# Redesigning a minibinder against a LytTR family protein

The target was a LytTR family DNA-binding domain-containing protein from an unclassified Lactobacillus.

Target sequence: MLVKFNIDPQFKPTWIAINTDKKTTKLEKMACSIKHLVNDWQIQGSRNNQIKMIPLYEITRFYTQNKYVVCEAGGQTYRIKARIYELNNSLPPNTFIQISSSEIVSLASIDSLTLTKTGCYQVNLTTGETTFTSRRYMQKLRKEFLQ

Starting binder sequence: QRFELELSADSDAPDDAIDPFLLRLFYMVFYLAANIARAELSDEEIRRRLEALARRLRRFAAQIRRRSGGRFRVRFTIRRRQ

This is the structural model for those sequences.
């Protein structure tokens, strides 16, 4: 299977084409899964008294800020009406990982891990930002990212 | 300037066995595309982000190949377009 991504400002809104000589059940299931990822996997957030539905694939991380849970998406921060443990239980499998009691990161946003002197990981994000695991969460992160 | 990311996937696995790996692959690519499309980035910044994606996709491809017993293989090419 060949997949092409053309990155150009002229392609707005983003669209997907599947070109095939024969429609199969496998291709239909794949198209359905992609449709859910693009259209249905989203969370409500708020900023400056404005409510927005945020696609999960735009979110870099969720974390606690001033006793509120926020997410980062597209360089913006949004307030989320859920607790970290609720998000960890409800987010689609294999998309996000909890790295501490107060932080969940997108697996897609992790560029690299750096082992620290204390034996925890520094998590280097694709945004250029860094964060850290706590010891309790580091083994799962190692397994999902390195193994 | 314009960029093209091209991926190829080859699989000896049954149809039902490969969908979760493809979904993870598409999720990673959509994440990057969304973050590139929303930012006013220079061509050099876009290139750096695409190179980082390529490193992550190669790591992911190696992981899938191991977990699938070599039955699922993915390749990536990034090209600059005029």
């Amino acid at each position: 299977m060949l997949v092409k991504f053309n990155i150009d400002p002229q392609f707005k809104p983003t669209w997907i084409a599947i070109n095939t000589d024969k429609k199969t059940t496998k291709l239909e299931k794949m198209a359905c899964s992609i449709k859910h990822l693009v259209n249905d996997w989203q969370i409500q957030g708020s900023r400056n008294n404005q409510i927005k539905m945020i696609p999960l694939y735009e979110i870099t991380r969720f974390y606690t800020q001033n006793k509120y849970v926020v997410c980062e998406a597209g360089g913006q921060t949004y307030r989320i009406k859920a607790r970290i443990y609720e998000l960890n239980n409800s987010l689609p499998p294999n998309t996000f990982i909890q790295i501490s009691s107060s932080e969940i990161v997108s697996l897609a946003s992790i560029d690299s891990l750096t082992l620290t002197k204390t034996g925890c990981y520094q998590v280097n994000l694709t945004t250029g930002e860094t964060t850290f695991t706590s010891r309790r969460y580091m083994q799962k992160l190692r397994k999902e990212f390195l193994q | 300037q314009r960029f093209e990311l091209e991926l190829s996937a080859d699989s000896d696995a049954p149809d039902d066995a490969i969908d979760p790996f493809l979904l993870r692959l598409f999720y990673m690519v959509f994440y990057l595309a969304a973050n590139i499309a929303r930012a006013e980035l220079s061509d050099e910044e876009i290139r750096r982000r695409l190179e980082a994606l390529a490193r992550r996709l190669r790591r992911f491809a190696a992981q899938i190949r191991r977990r699938s017993g070599g039955r699922f293989r993915v390749r990536f090419t990034i090209r600059r377009r005029q």

All structures and binding outcomes described here are computational predictions, and none was measured in an experiment.

## 1. p.Arg56Phe

With the starting design as the template, p.Arg56Phe sharply lowered predicted affinity. From the binder's second helix, Arg56 had hydrogen-bonded to the target backbone at Leu107, Ala108 and Ile110 while resting against Ala108. The variant could not be placed reliably on the target. A phenyl ring has no donors to offer backbone carbonyls, so the replacement probably removed a polar anchor.

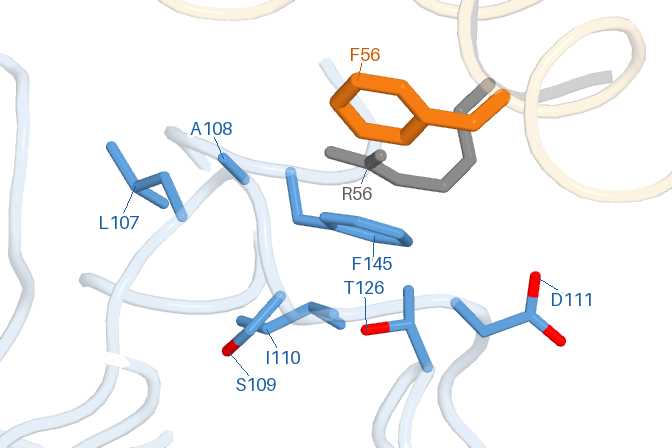
The p.Arg56Phe variant laid onto the template's pose, with the old side chain in gray, the new one in orange and target residues, including Leu107, Ala108 and Ile110, in blue. Here and below, any dashes link polar atoms that lie close in one sampled model; the text counts only contacts that most of the models share.

## 2. p.Arg24Glu and p.Phe30Gly

Relative to the template, the variant carrying p.Arg24Glu and p.Phe30Gly in the first helix was predicted to bind worse. Binder Phe30 had packed against target Ile16, Leu37, Val38 and Tyr57, whereas Arg24 only grazed target Asn94, Leu107 and Glu144. No dependable binding mode emerged. Glycine could have emptied a hydrophobic site and loosened the helix, and glutamate could have repelled Glu144, but the effects were not separable.

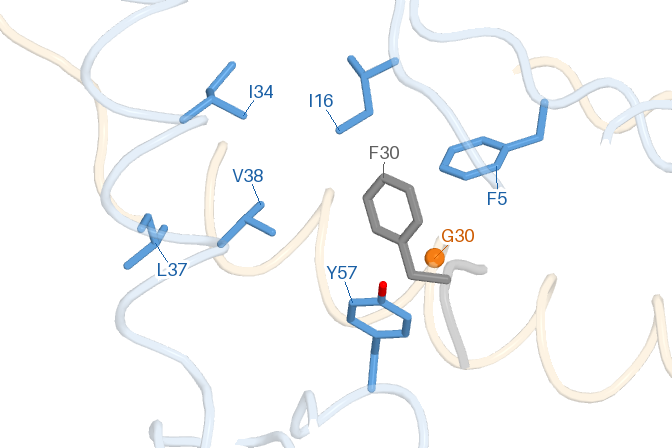
The site of p.Phe30Gly among target Ile16, Leu37, Val38 and Tyr57.

## 3. p.Ile36Leu

The model suggested that p.Ile36Leu left affinity about where it was. Either side chain reached from the first helix to target Ile7, so this contact seemed indifferent to where the chain branched. Binder Arg38 picked up a hydrogen bond to the backbone of target Gly74 without evident benefit, and the template was kept.

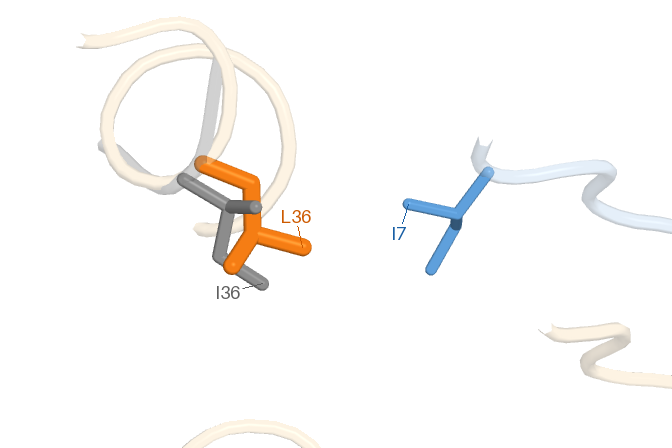
The p.Ile36Leu replacement beside target Ile7.

## 4. p.Ala9Thr

In the p.Ala9Thr variant, the predicted interaction was essentially preserved. This residue of the binder's first strand bonded to target Met1 through the main chain, which threonine could do as well as alanine. Elsewhere, binder Leu22 and Leu25 gained packing with target Met30 and Phe5, respectively, while binder Arg59 lost its packing with target Phe145. The replacement was not retained.

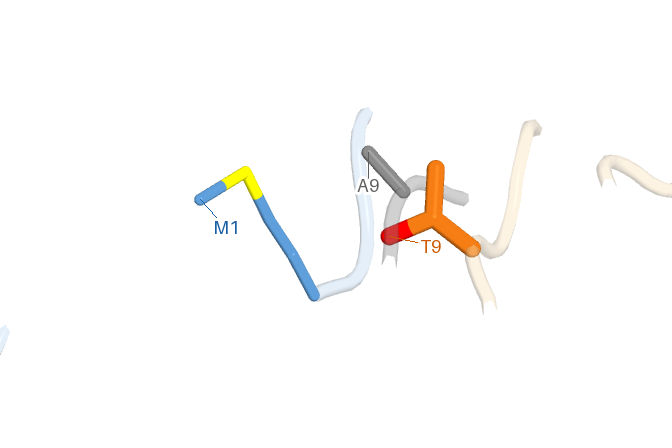
The p.Ala9Thr replacement next to target Met1.

## 5. p.Val29Ile

Set against the template, p.Val29Ile came out roughly equivalent in computed binding. Isoleucine, in the first helix, lay against target Phe5 just as valine had. Binder Arg66 gained a hydrogen bond to the backbone of target Leu146, and binder Arg67 a salt bridge to target Glu144, but these brought no clear advantage and the template stood.

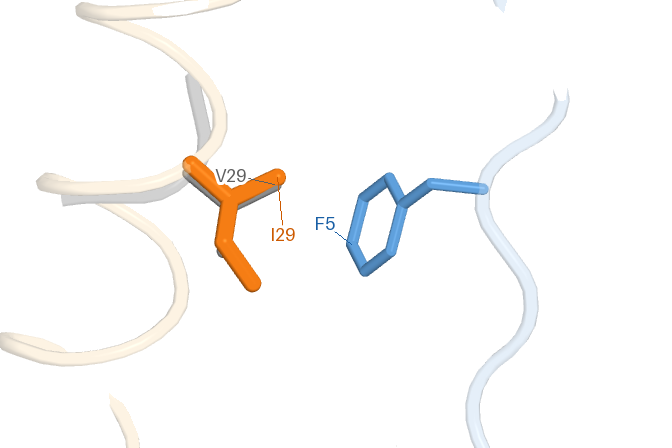
The site of p.Val29Ile with target Phe5.

## 6. p.Ala37Gln

Here p.Ala37Gln kept predicted binding about steady. The alanine, in the first helix, had only brushed target Lys12, and the longer glutamine hydrogen-bonded to target Thr14. Such a bond may do little more than repay the cost of taking both partners out of water. Alanine stayed in the template.

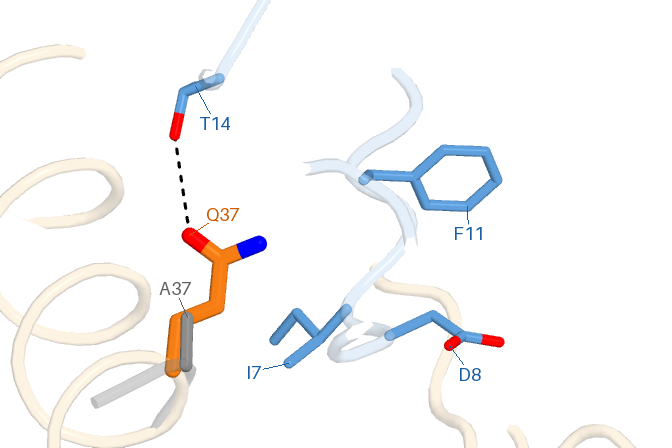
The p.Ala37Gln replacement near target Ile7, Asp8, Phe11 and Thr14.

## 7. p.Tyr31Asp

With the template as the baseline, p.Tyr31Asp lowered predicted affinity. From the first helix, Tyr31 had packed against target Tyr57, Ala108 and Ser109 and hydrogen-bonded to target Thr60 and Thr126. The aspartate variant gave no trustworthy complex. Its short, charged side chain presumably matched neither the ring's surface nor the hydroxyl's reach.

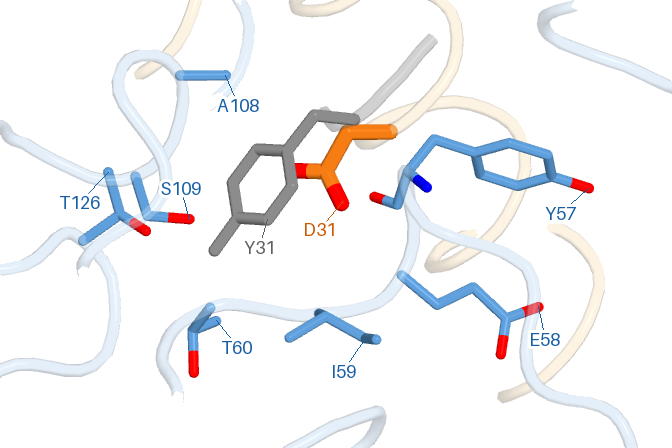
The site of p.Tyr31Asp among target Tyr57, Thr60, Ala108, Ser109 and Thr126.

## 8. p.Phe3Asn

Relative to the template, p.Phe3Asn was expected to bind worse. Phe3, in the first strand, had paired with target Ile7 through the backbone, and the variant's position on the target was uncertain. That contact did not explain the loss, since asparagine has the same backbone groups. Its poorer strand propensity may have unsettled the pairing.

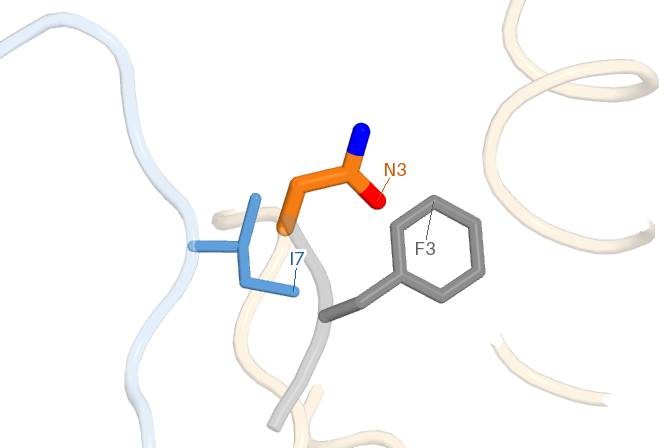
The p.Phe3Asn variant laid onto the template's pose beside target Ile7.

## 9. p.Arg2Lys and p.Tyr31Ala

The model suggested that p.Arg2Lys with p.Tyr31Ala left affinity lower than before. In the first strand, lysine kept arginine's packing and salt bridge with target Asp8. Ala31 still touched target Tyr57 but lost the tyrosine's other contacts, and binder Asp15, Leu22 and Leu23 each gave up some packing. Given the result with aspartate, losing the ring was the likelier cause, although alanine was not tested alone.

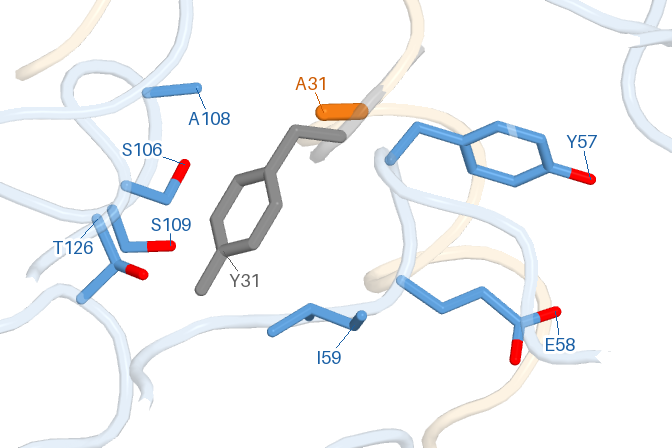
The site of p.Tyr31Ala with target Tyr57, Ala108, Ser109 and Thr126.

## 10. p.Pro20Lys

In the p.Pro20Lys variant, the predicted interaction was strengthened, and this became the template. Pro20, in the first helix, had made no consistent contact, and lysine only skimmed target Asn94. Binder Leu22 and Leu25 gained packing with target Met30 and Phe5, and binder Arg59 eased off target Phe145, but the same shifts had accompanied the neutral p.Ala9Thr. The contacts therefore explained little. Removing proline, which lacks a backbone amide hydrogen, may have allowed a more regular helix.

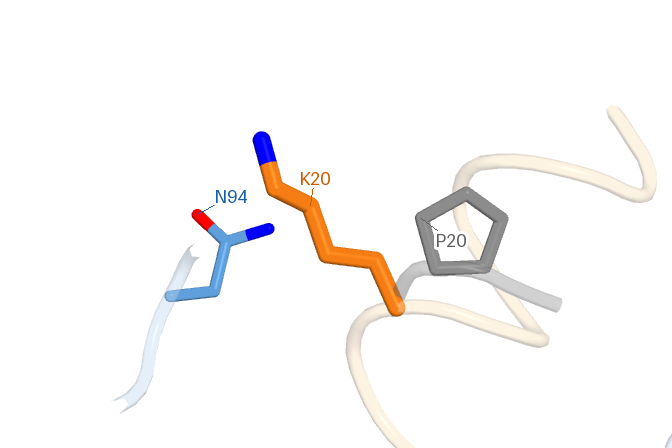
The p.Pro20Lys replacement near target Asn94.

## 11. p.Arg2Asn and p.Met28Leu

Against the new template, p.Arg2Asn with p.Met28Leu was computed to be weaker. Position 2 exchanged its packing and salt bridge with target Asp8 for a hydrogen bond to the backbone of target Ile7. In the first helix, Leu28 sat against target Ala108 as methionine had. Binder Ile36 gained packing with target Ile7, but hydrogen bonds from binder Ala9 to target Met1 and binder Tyr31 to target Thr60 disappeared. Either replacement could have been responsible.

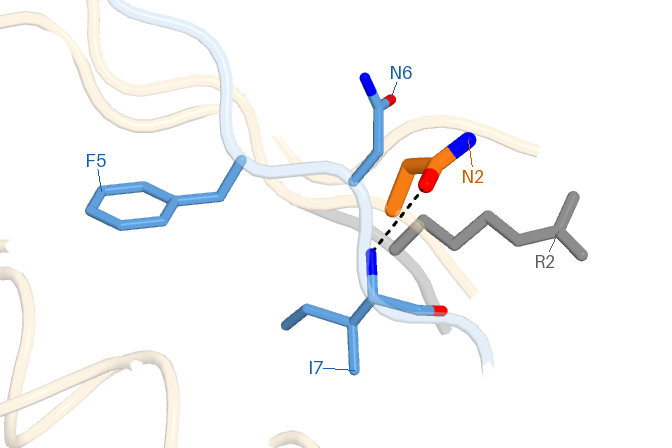
The site of p.Arg2Asn with target Phe5, Asn6 and Ile7, the old binder laid onto the new pose.

## 12. p.Arg24Phe and p.Arg59Leu

Here p.Arg24Phe and p.Arg59Leu together lowered predicted binding. Position 24 traded the template's salt bridge with target Glu144 for packing against target Asn94. In the second helix, Leu59 settled against target Phe145, which arginine had scarcely reached, and binder Phe60 also met Asn94. However, binder Ala9 lost its backbone bond to target Met1, and binder Phe26 and Tyr27 lost some packing. The added hydrophobic contact apparently did not make up for these losses.

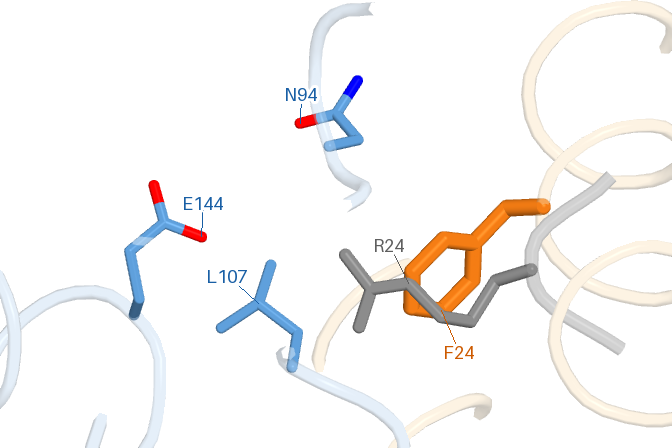
The p.Arg24Phe replacement among target Asn94, Leu107 and Glu144.

## 13. p.Arg38Ala

Compared with the template, p.Arg38Ala kept predicted affinity near baseline. Arg38, late in the first helix, had rested against target Gly74 and hydrogen-bonded to its backbone. Alanine retained only the packing, which suggested that the bond contributed little. The template was unchanged.

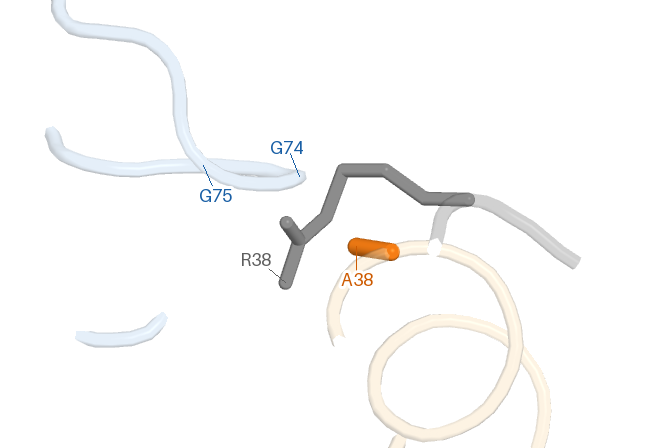
The p.Arg38Ala replacement beside target Gly74 and Gly75.

## 14. p.Leu7Ile

Relative to the template, p.Leu7Ile was predicted to bind about the same. Isoleucine maintained the first strand's backbone bond and packing with target Val3 and also reached target Phe5, while binder Phe30 lost contact with target Leu37. Either aliphatic residue seemed to suit this position, and leucine was kept.

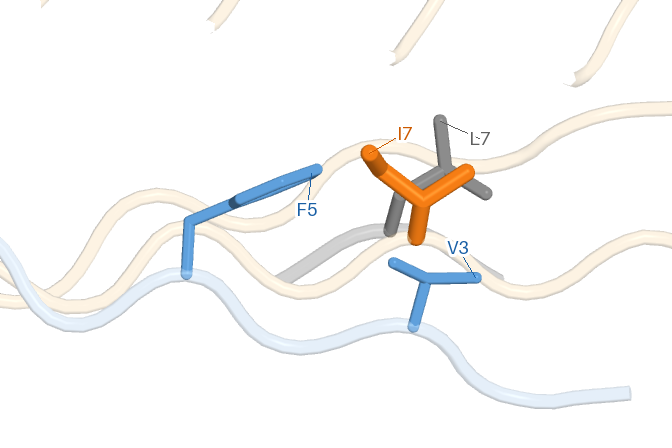
The site of p.Leu7Ile with target Val3 and Phe5.

## 15. p.Phe26Tyr and p.Met28Ile

The model suggested that p.Phe26Tyr with p.Met28Ile left affinity far lower than before. In the first helix, Phe26 had nestled among target Val3, Phe5, Ile16 and Ile34, and Met28 had touched target Ala108. The variant found no convincing placement. Burying a hydroxyl among nonpolar residues could have been costly, but β-branched isoleucine might also have strained the helix, and neither was tried alone.

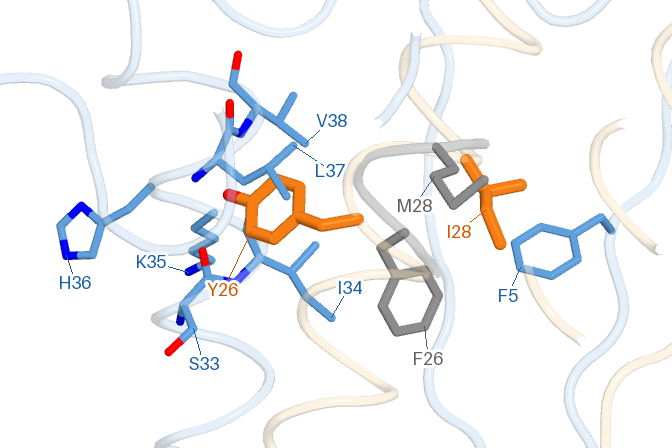
The p.Phe26Tyr and p.Met28Ile variant laid onto the template's pose near target Phe5, Ile34, Leu37 and Val38.

## 16. p.Tyr27Met

In the p.Tyr27Met variant, the predicted interaction was greatly strengthened, and it became the template. From the first helix, Tyr27 had contacted target Leu37, Trp41, Leu56, Tyr57, Thr95 and Ala108, with a hydrogen bond to the Leu56 backbone. Methionine kept only Leu37, Tyr57 and Thr95. Binder Leu23 gained packing with target Asn94 and Thr95, and binder Arg2 with target Ile7, while binder Tyr31 lost its bond to target Thr60 and its packing with Ala108 and Ser109. A slimmer, flexible side chain may have let the helix seat more comfortably, though the contacts alone did not account for so large a gain.

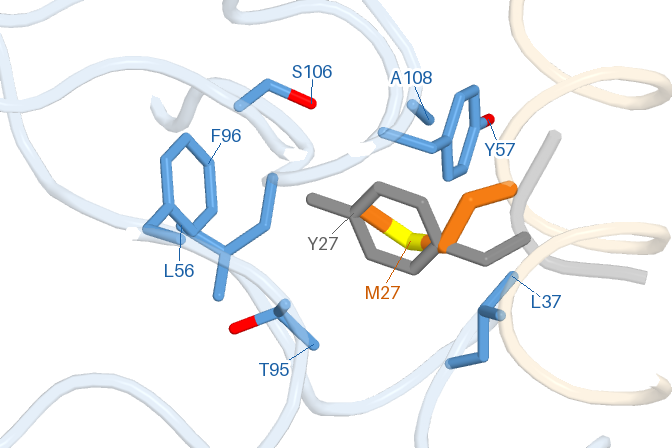
The p.Tyr27Met replacement among target Leu37, Leu56, Tyr57, Thr95 and Ala108.

## 17. p.Ala9Trp

Set against this template, p.Ala9Trp was roughly equivalent in modelled affinity. Tryptophan lay across target Met1 and Val3, but the backbone bond to Met1 was gone. Binder Gln1 gained contacts with target Asn6 and Asp8, while binder Arg2 and Leu22 lost some packing. Gains and losses plausibly cancelled, and the replacement was not carried forward.

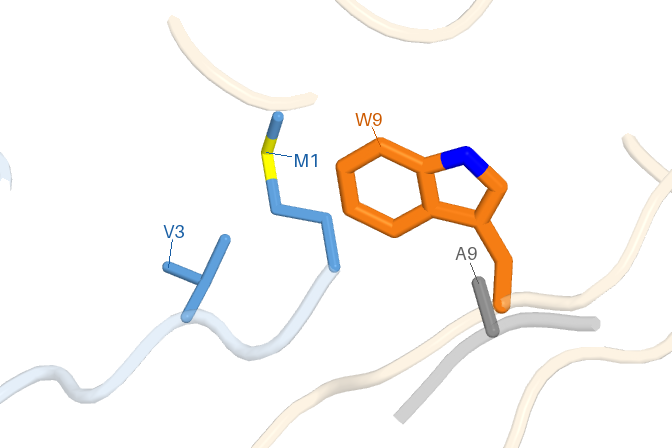
The p.Ala9Trp replacement beside target Met1 and Val3.

## 18. p.Gln1Gly and p.Asp19Glu

Here p.Gln1Gly and p.Asp19Glu together raised predicted binding, and both were kept. Neither original residue had held a persistent contact. At the binder's N-terminus, the Gly1 backbone hydrogen-bonded to target Asn6, and in the first helix Glu19 lay against target Met30 and Ile34. Binder Asp15 and Ile18 also gained packing with Met30, and Ile18 with target Leu27, although binder Met27 and Phe30 left target Leu37 and binder Arg2 lost its packing with target Ile7. Glutamate's longer reach and better helix propensity may have helped, as may glycine's flexibility.

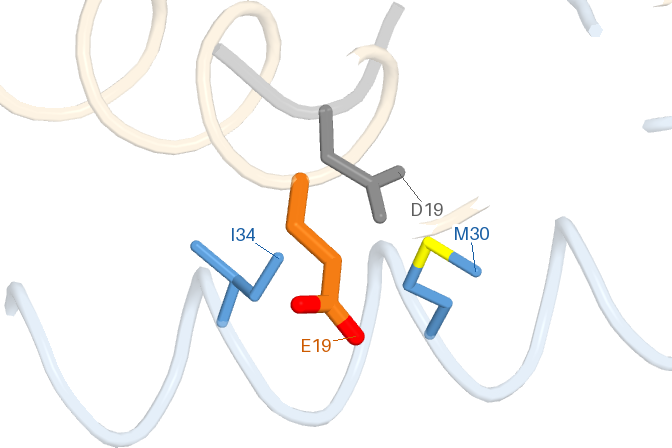
The site of p.Asp19Glu with target Met30 and Ile34.

## The final design

The best design combined p.Gln1Gly, p.Asp19Glu, p.Pro20Lys and p.Tyr27Met, and was predicted to bind far better than the starting design, with a confidently modelled interface.

Final binder sequence: GRFELELSADSDAPDDAIEKFLLRLFMMVFYLAANIARAELSDEEIRRRLEALARRLRRFAAQIRRRSGGRFRVRFTIRRRQ

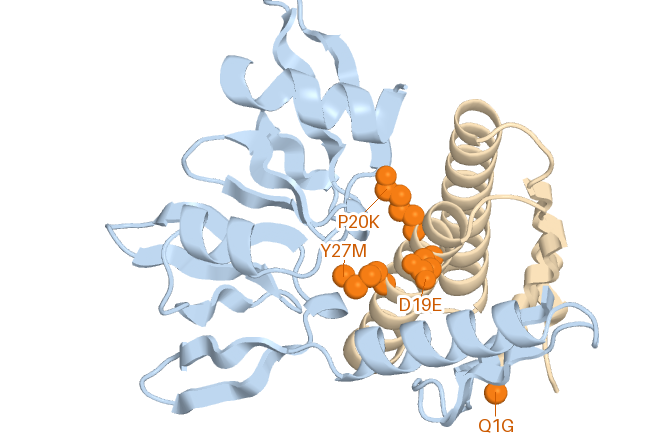
The whole final complex, with the target in pale blue, the binder in pale orange and side chains that differ from the start as orange spheres.

## What this target wants from a binder

The predictions favored a binder strand paired along target Met1 to Ile7, beside a helix presenting a hydrophobic face. In the strand, they favored phenylalanine over asparagine at position 3, accepted leucine or isoleucine at 7, and tolerated small or large residues at 9.

On the helix, they supported keeping aromatic rings at 26, 30 and 31. In the final model, binder Phe26 and Phe30 between them covered target Phe5, Ile16, Ile34 and Val38, and binder Tyr31 lay against target Tyr57, Glu58 and Thr60. Flexible methionine was strongly preferred to tyrosine at 27. Lysine was preferred to proline at 20 and ultimately formed a salt bridge with target Glu144, while binder Gly1 and Glu19 were favored as a pair. On the second helix, the predictions favored arginine at 56, donating hydrogen bonds to the target backbone at Ala108 and Ile110.

They argued against phenylalanine at binder position 56 and aspartate at 31. Evidence against Asn2, Tyr26, Gly30, Ala31 and replacing Arg24, Met28 or Arg59 was less direct, coming only from paired replacements. The changes tried at 29, 36, 37 and 38 made little difference, and additional contacts alone were a poor guide to predicted affinity.